# Side-chain replacements in a minibinder against FliL

The target was the flagellar protein FliL from Pirellulaceae.

Target sequence: MLLIGVTSGCGTPHVQAEKDAKDMPDALVPVEVDLGKFDCTIPNPKTNSTILVDFHAFIKLPRYKSYELEPILKSHENRFRHDIVMRIRKFNRTALNEPDLTQLREALKASIDELLPENKIEMIGFYSFQFVEE

Starting binder sequence: MNKLDQVLKDLIIEEKKLEETEDYKIYYIKYKDSRGEIKRIIKIEFSLDGKDYIVFLFLKKDKNGKLKVYKVSIWLEDPEGNIDVKVYPLN

The predicted pose of the binder on its target:
């Protein structure tokens, strides 16, 4: 293999700066990552009823972390979705009426923390959210 | 019925109307969250450009005993009934 012309001007001993993705341009700009739509049921044996929960969640985190997280979410999609559903099934109605949806947002955060512990999530929000008890 | 009416339903311990005009309503609310903790908020209701908003300002006492806003939650219902929820940490 002949690469004589490619080595011209090679004085860089190594690319140490590429190990710190947060030094790249726009690395700290917050970006949205879509977590997907979820349809869950929560049994309520006390009242012999079922709560139907429907939401579309997203997060904001720095761009350099989105590049780390998105491939993990894609490769572990079934595990991630299953974990969210299992956490939500333990909720009661009060968790769904909270003005900041803190328990739901904490459940989403906890599942993401298991996949990428240093994720730097700045916000968790919802493009849609609703529930009904049947 | 407005889907936003379900927020805080059955959670409120105290509700005090601070101000009401044709354009907006402001309340001070004490409620019990899903973990049994008492939370204090300012609720601001208004409509703008055909969208209905509720803004929640979450209050806590700082080390000097003064009430400070530490979290904002914004609920938005558009004319088609879709609800957007955004929560912003302050500081």
């Amino acid at each position: 293999m002949l690469l004589i012309g490619v080595t011209s001007g090679c004085g860089t001993p190594h690319v140490q700066a590429e190990k710190d993705a947060k030094d790249m341009p726009d690395a700290l700009v917050p970006v949205e990552v879509d977590l997907g739509k979820f349809d869950c049921t929560i049994p309520n044996p006390k009242t012999n009823s079922t709560i139907l929960v429907d939401f579309h969640a997203f997060i904001k985190l720095p761009r350099y972390k989105s590049y780390e997280l998105e491939p993990i979410l894609k490769s572990h999609e079934n595990r991630f979705r299953h974990d969210i559903v299992m956490r939500i099934r333990k909720f009661n109605r009060t968790a769904l009426n909270e003005p900041d949806l803190t328990q739901l947002r904490e459940a989403l955060k906890a599942s993401i923390d298991e996949l990428l512990p240093e994720n730097k999530i700045e916000m968790i929000g919802f493009y849609s959210f609703q529930f009904v008890e049947e | 019925m407005n889907k936003l009416d379900q927020v805080l339903k059955d959670l409120i311990i105290e509700e005090k109307k601070l101000e009401e005009t044709e354009d907006y309503k402001i309340y001070y609310i004490k409620y019990k969250d899903s973990r049994g903790e008492i939370k204090r908020i300012i609720k601001i209701e208004f409509s703008l450009d055909g969208k209905d908003y509720i803004v929640f300002l979450f209050l806590k006492k700082d080390k000097n005993g003064k009430l400070k806003v530490y979290k904002v939650s914004i609920w938005l219902e558009d004319p088609e009934g879709n609800i957007d929820v955004k929560v912003y940490p302050l500081n």

All structures were generated computationally, and every effect on binding was predicted from them rather than measured.

## 1. F56L

The first variant placed leucine at binder Phe56, which had packed against target Pro99. The replacement was predicted to be strongly affinity-reducing. No reliable pose emerged, suggesting that the aromatic ring was needed to seat the proline or support the binder's sheet.

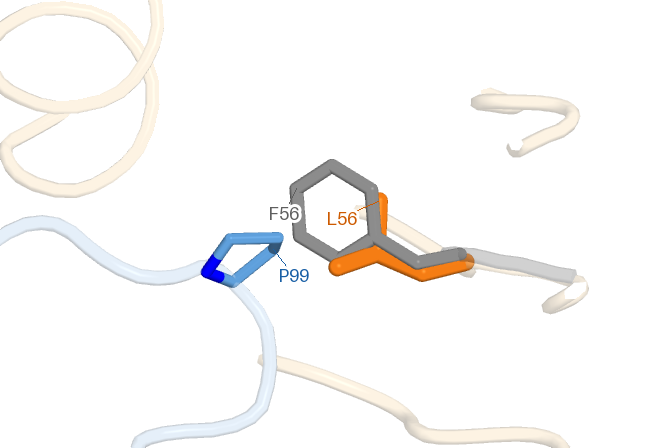
F56L overlaid on the parent pose beside target Pro99, with the old side chain gray, the new one orange and the target blue. The close-ups each come from a single predicted structure, whose polar contacts are dashed; only those that persist from model to model count as bonds in the text.

## 2. D33E+F58E+K71R

Binder Asp33 lay near target Glu98, binder Phe58 rested on target Pro99 and Asp100, and binder Lys71 formed a salt bridge with that aspartate. With all three replaced, the binder was expected to bind far more loosely. It could not be placed with confidence, possibly because Glu58 brought a negative charge beside target Asp100.

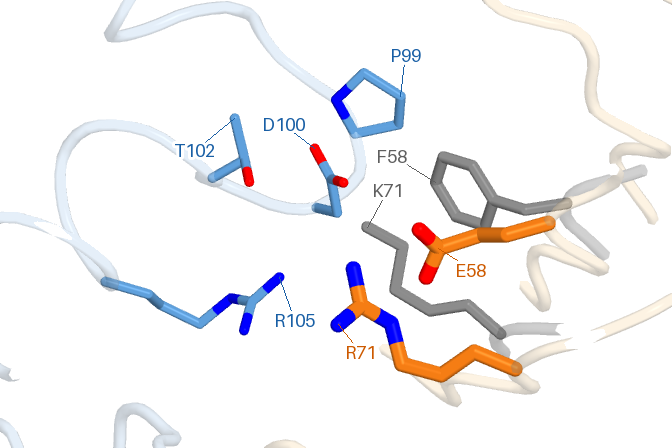
K71R and F58E overlaid on the parent pose, with target Pro99, Asp100, Thr102 and Arg105.

## 3. F58Y+I83M+P89L

This variant changed binder Phe58, over target Pro99 and Asp100; Ile83, backbone-paired with target Ser128; and Pro89, which grazed target Glu122. The replacements severely compromised predicted affinity. Without a dependable pose, the loss could not be traced to any one of them.

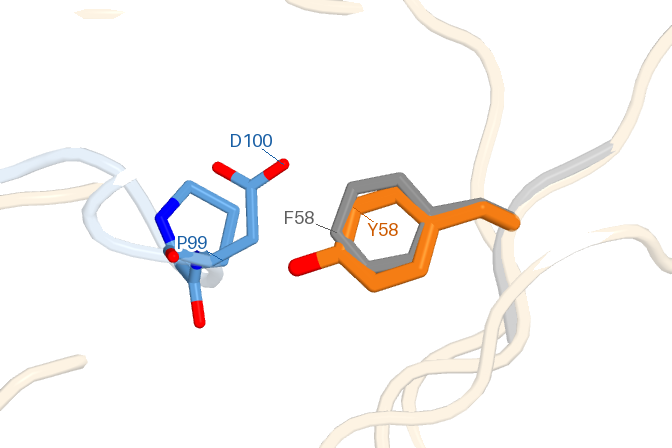
F58Y superimposed on the parent pose, with target Pro99 and Asp100.

## 4. R35Y

Tyrosine replaced Arg35, a binder loop residue salt-bridged to target Glu106. In the predictions, this seemed to help binding greatly, and the variant became the parent sequence. Tyr35 packed against target Thr102, Gln103 and Glu106 and hydrogen-bonded to the last, while binder Asn82 gained a hydrogen bond to the backbone of target Tyr127. This helical surface probably suited a bulky, uncharged side chain better than a flexible, charged one.

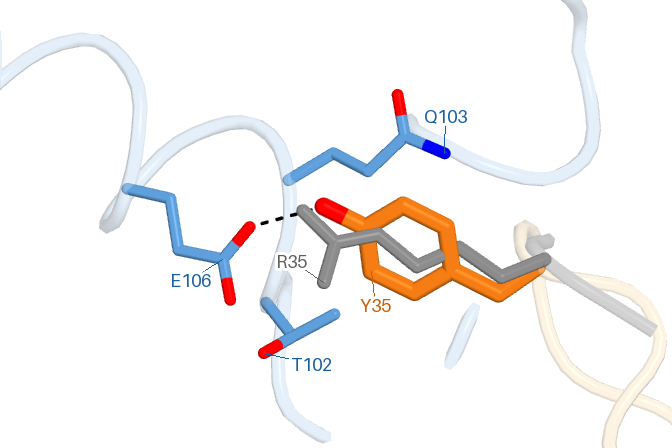
R35Y with target Thr102, Gln103 and Glu106.

## 5. K86W

Binder Lys86, which lay against target Phe58, became tryptophan. The replacement was computed to be strongly affinity-reducing. Trp86 reached both Phe58 and Met123 of the target, while binder Tyr35 lost contact with target Thr102. These small changes did not explain so large a loss.

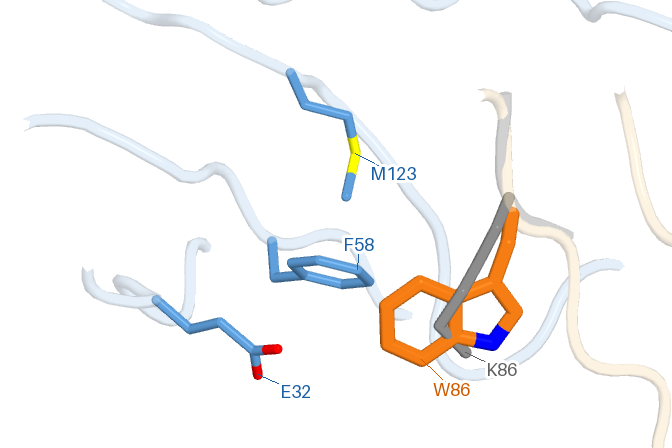
K86W with target Glu32, Phe58 and Met123.

## 6. Y70D

Aspartate replaced binder Tyr70, a fifth-strand residue with no persistent target contact. With this change, the binder was predicted to bind more loosely. Asp70 made no lasting contact either, and the bond from binder Asn82 to target Tyr127 disappeared. The effect was probably indirect, as aspartate suits strands poorly.

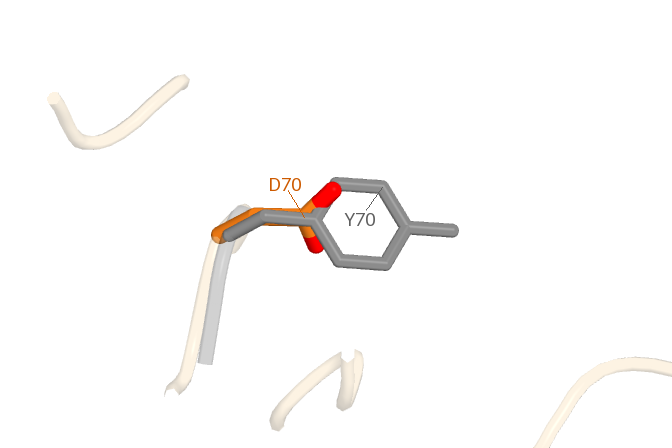
Y70D, with no target residue near enough to draw.

## 7. V7L+Y35F+N82E

In the parent sequence, Val7 touched target Pro99, Tyr35 hydrogen-bonded to target Glu106, and Asn82 bonded to the backbone of target Tyr127. Replacing them sharply compromised modelled affinity. The pose shifted, bringing Leu7 against target Asn97 and Glu82 against target Gln130, while Phe35 kept its packing without the hydrogen bond. Binder Lys3 and Lys9 also lost hydrogen bonds, so a displaced N-terminal loop may have contributed.

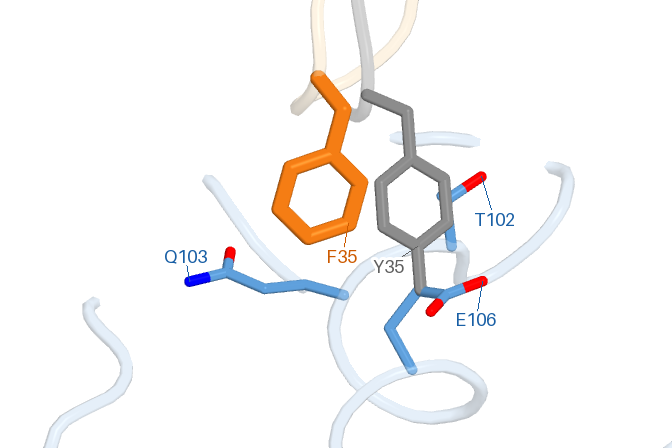
Y35F with target Thr102, Gln103 and Glu106, the parent overlaid on the new pose.

## 8. D33S+I54L+F58V

These replacements affected binder Asp33, near the like charge of target Glu98; Ile54, which had no stable contact; and Phe58, over target Pro99 and Asp100. They seemed to hurt predicted binding badly. Ser33 only brushed target Thr94 and Glu98, and neither Leu54 nor Val58 held a contact. Losing the ring plausibly outweighed any relief of repulsion, as well as a new salt bridge from binder Lys39 to target Asp100.

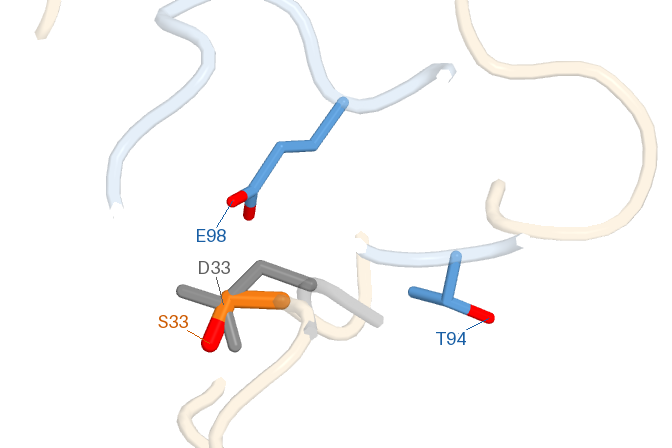
D33S with target Thr94 and Glu98.

## 9. V7I+I41V+D84G

Binder Val7 rested on target Pro99, which binder Ile41 grazed, and binder Asp84 lightly touched target Phe126 and Tyr127. Their replacement was predicted to be roughly affinity-neutral and was not carried forward. Ile7 kept the proline contact, Val41 withdrew and Gly84 remained marginal, so the interface apparently lost nothing important.

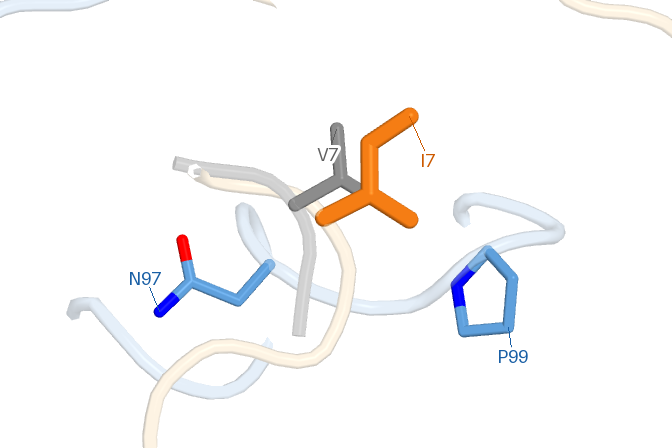
V7I with target Asn97 and Pro99.

## 10. V7I+F58I+S73A

All three original binder residues met target Pro99, Val7 and Phe58 by packing and Ser73 through a hydrogen bond to its backbone. Once they were replaced, the binder was expected to bind much more loosely. Ile58 still packed there, but Ala73 lacked the bond, Ile7 only skimmed target Asn97, and the N-terminal loop lost several contacts. Isoleucine may have been a poor substitute for the flat ring, although its effect was not isolated.

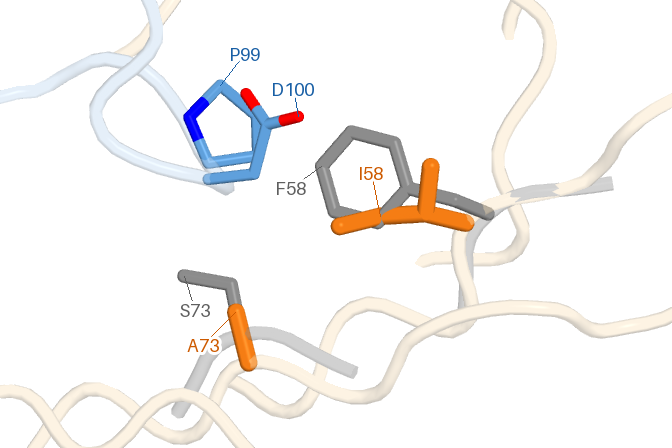
F58I and S73A with target Pro99 and Asp100, the parent overlaid on the new pose.

## 11. S73A+D84G+K86W

This variant replaced binder Ser73, bonded to target Pro99; Asp84, at the fringe of target Phe126 and Tyr127; and Lys86, against target Phe58. The combination boosted predicted affinity and, with R35Y retained, became the parent sequence. Trp86 covered target Phe58 and Met123, whereas Ala73 and Gly84 made only glancing contacts. Since K86W alone had fared badly, a smaller neighbour may have helped accommodate the indole, though the contacts did not show how.

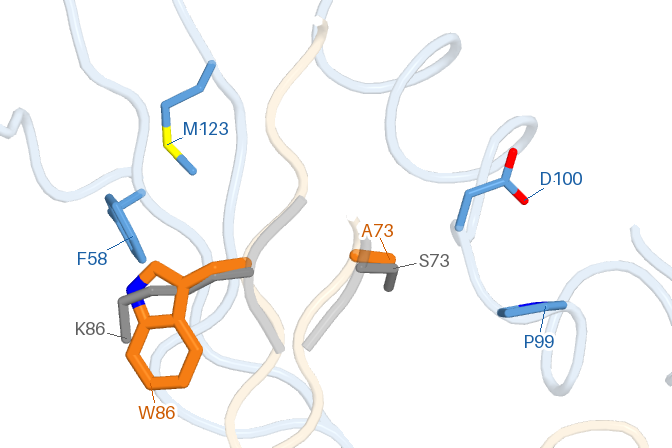
K86W and S73A with target Phe58, Pro99, Asp100 and Met123.

## 12. Y31L

Leucine replaced binder Tyr31, another ring against target Pro99. This appeared very harmful to modelled binding. Leu31 still reached the proline, but binder Val7 no longer did, and binder Leu8 lost its backbone pairing with target Asn97. The tyrosine had probably helped position that loop, and a new salt bridge from binder Asp10 to target Arg93 did not compensate.

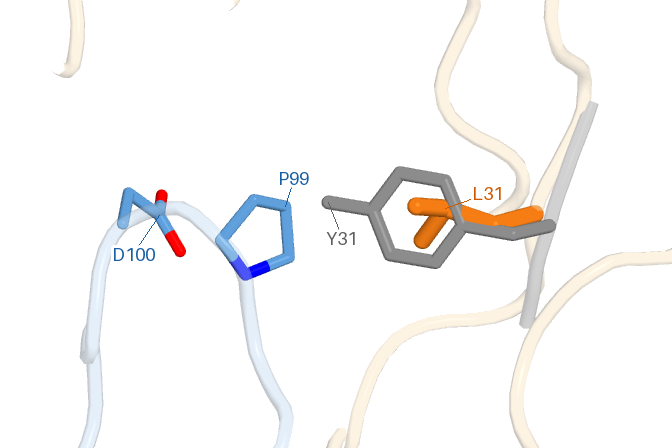
Y31L with target Pro99 and Asp100.

## 13. P89I

Binder Pro89, in slight contact with target Glu122 and Met123, became isoleucine. The replacement was predicted to be affinity-reducing. Ile89 held no contact, and binder Gln6 lost its hydrogen bond to target Arg93. Proline's rigidity may have steadied the end of the sixth strand.

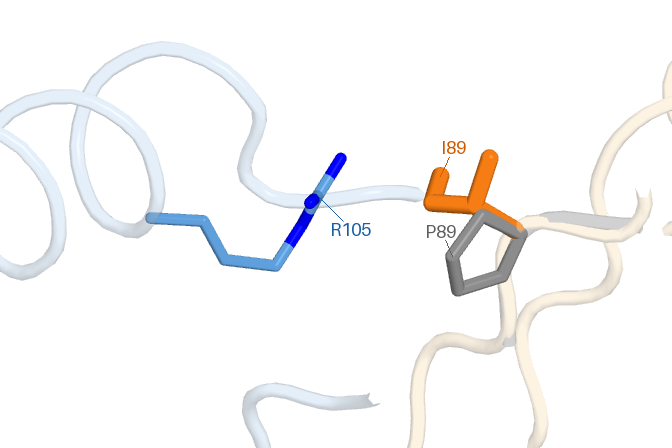
P89I with target Arg105, the parent overlaid on the new pose.

## 14. Y35S+F56V+V85S

Smaller residues replaced binder Tyr35, on target Thr102, Gln103 and Glu106; Phe56, on target Pro99; and Val85, on target Leu101 and Phe126. The resulting binder was computed to bind far more loosely. No trustworthy pose was found, probably because nonpolar surface had been removed from three parts of the interface at once.

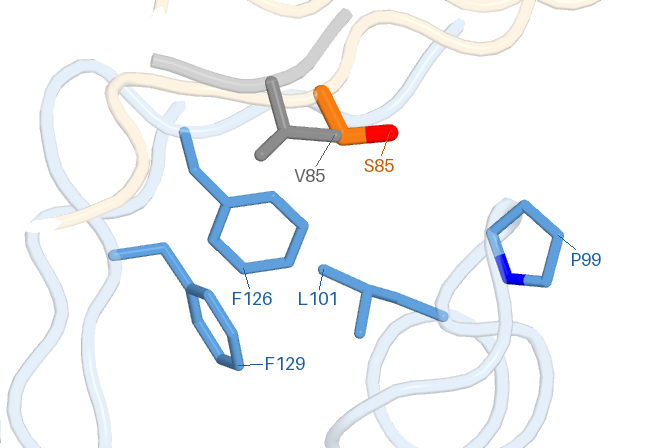
V85S overlaid on the parent pose, with target Pro99, Leu101, Phe126 and Phe129.

## 15. Q6E+F56M+K71F

Binder Gln6 hydrogen-bonded to target Arg93 and Asn97, Phe56 lay against target Pro99, and Lys71 paired with target Asp100. Their replacement heavily compromised predicted affinity. The pose was uncertain, but losing the ring at position 56 and the positive charge at position 71 were both plausible causes.

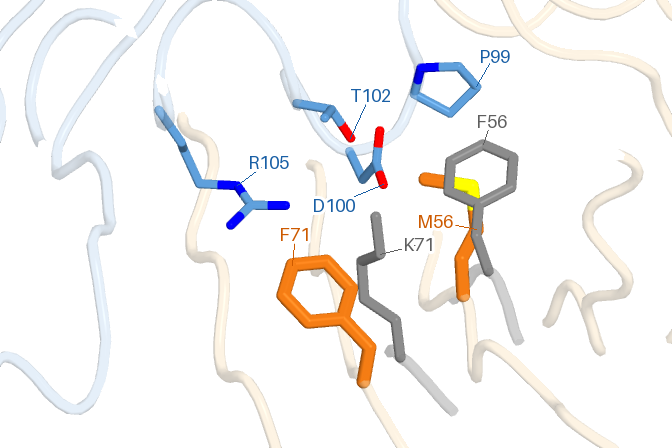
K71F and F56M with target Pro99, Asp100, Thr102 and Arg105.

## 16. Y35L

Leucine replaced binder Tyr35, which covered target Thr102, Gln103 and Glu106. The change seemed to matter little for predicted binding, and tyrosine was kept. Leu35 touched only target Gln103, suggesting that uncharged bulk there sufficed and that the hydrogen bond to target Glu106 was dispensable.

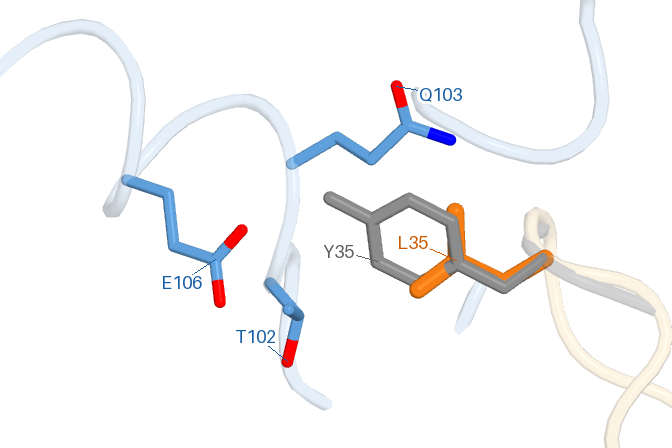
Y35L with target Thr102, Gln103 and Glu106.

## 17. I83A

Binder Ile83, now backbone-paired with target Phe129, became alanine. The replacement was modelled as affinity-reducing. The pairing survived and a few contacts formed elsewhere, so the contacts offered no explanation. Branched isoleucine may simply have held the strand in shape better.

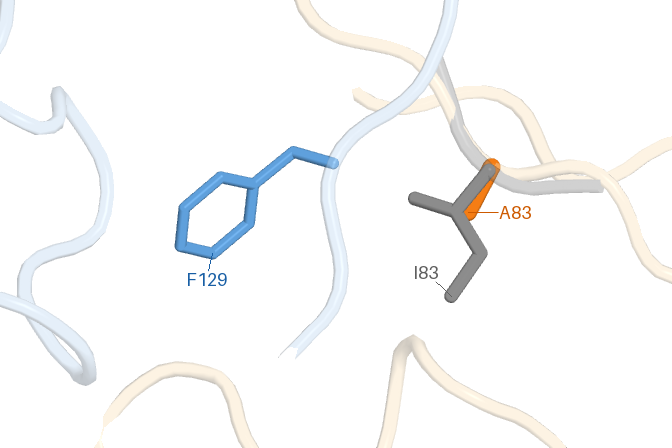
I83A with target Phe129.

## 18. Y31N+S34P+V85G

Binder Tyr31 touched target Pro99, Ser34 hydrogen-bonded to target Glu98 and Gln103 through both backbone and side chain, and Val85 paired with target Phe126. With these replaced, the binder was predicted to bind far more weakly. No convincing pose remained. Any of the three could have contributed, since asparagine lacks the ring, proline has neither hydroxyl nor amide hydrogen, and glycine offers no side chain for packing.

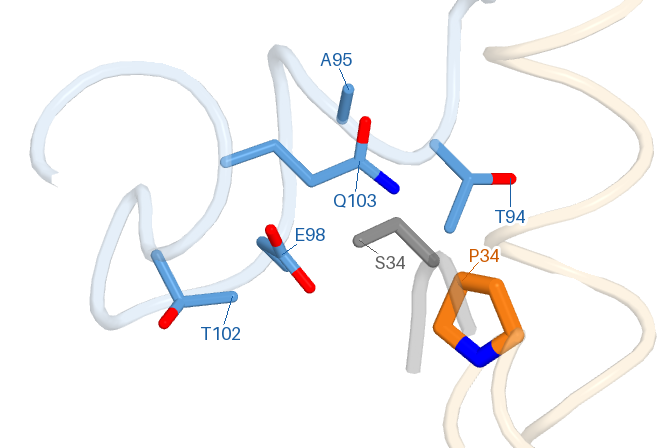
S34P overlaid on the parent pose, with target Thr94, Ala95, Glu98, Thr102 and Gln103.

## 19. A73S

Binder Ala73, which grazed target Pro99 and Asp100, was returned to serine. The reversion left predicted affinity about unchanged, and alanine was retained. Ser73 regained its hydrogen bond to the proline's backbone, apparently to little effect. The gain in variant 11 therefore probably arose from D84G and K86W acting together.

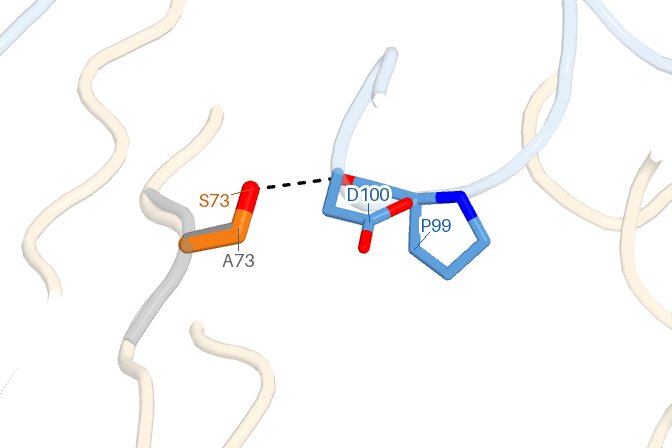
A73S with target Pro99 and Asp100.

## The resulting design and the target's preferences

The best design carried R35Y+S73A+D84G+K86W. It had a confidently modelled interface and was predicted to bind far better than the starting sequence.

Final binder sequence: MNKLDQVLKDLIIEEKKLEETEDYKIYYIKYKDSYGEIKRIIKIEFSLDGKDYIVFLFLKKDKNGKLKVYKVAIWLEDPEGNIGVWVYPLN

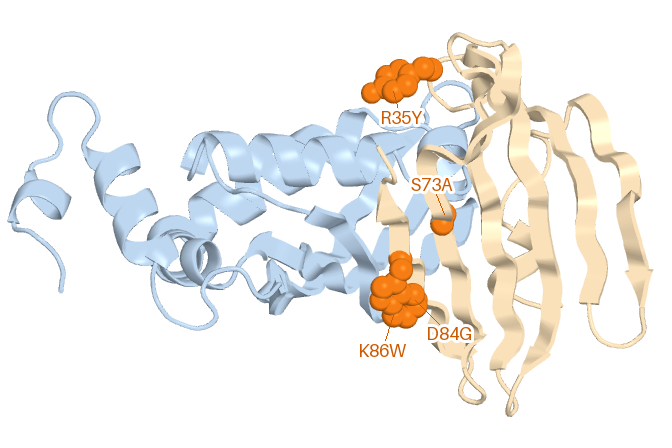
The final complex, with the target pale blue, the binder pale orange and the replaced side chains as orange spheres.

The predictions favored surrounding target Pro99 with the binder's aromatic Tyr31, Phe56, Phe58 and Trp75. Single replacements supported the first two, whereas Phe58 was changed only in combinations and Trp75 never. Nearby, the better designs kept binder Leu8 backbone-paired with target Asn97, Ser34 hydrogen-bonded to target Glu98 and Gln103, and the positive Lys71 beside target Asp100.

At binder position 35, the predictions favored a large uncharged residue, tyrosine or leucine, against target Gln103. Along the binder's sixth strand they favored branched Ile83 and Val85, paired with target Phe129 and Phe126, and proline at position 89. Tryptophan at position 86, over target Phe58 and Met123, was favored only alongside Gly84. The changes to avoid, on these predictions, were removing rings around the target's proline, trimming the branched residues of the pairing strand, and placing aspartate at binder position 70.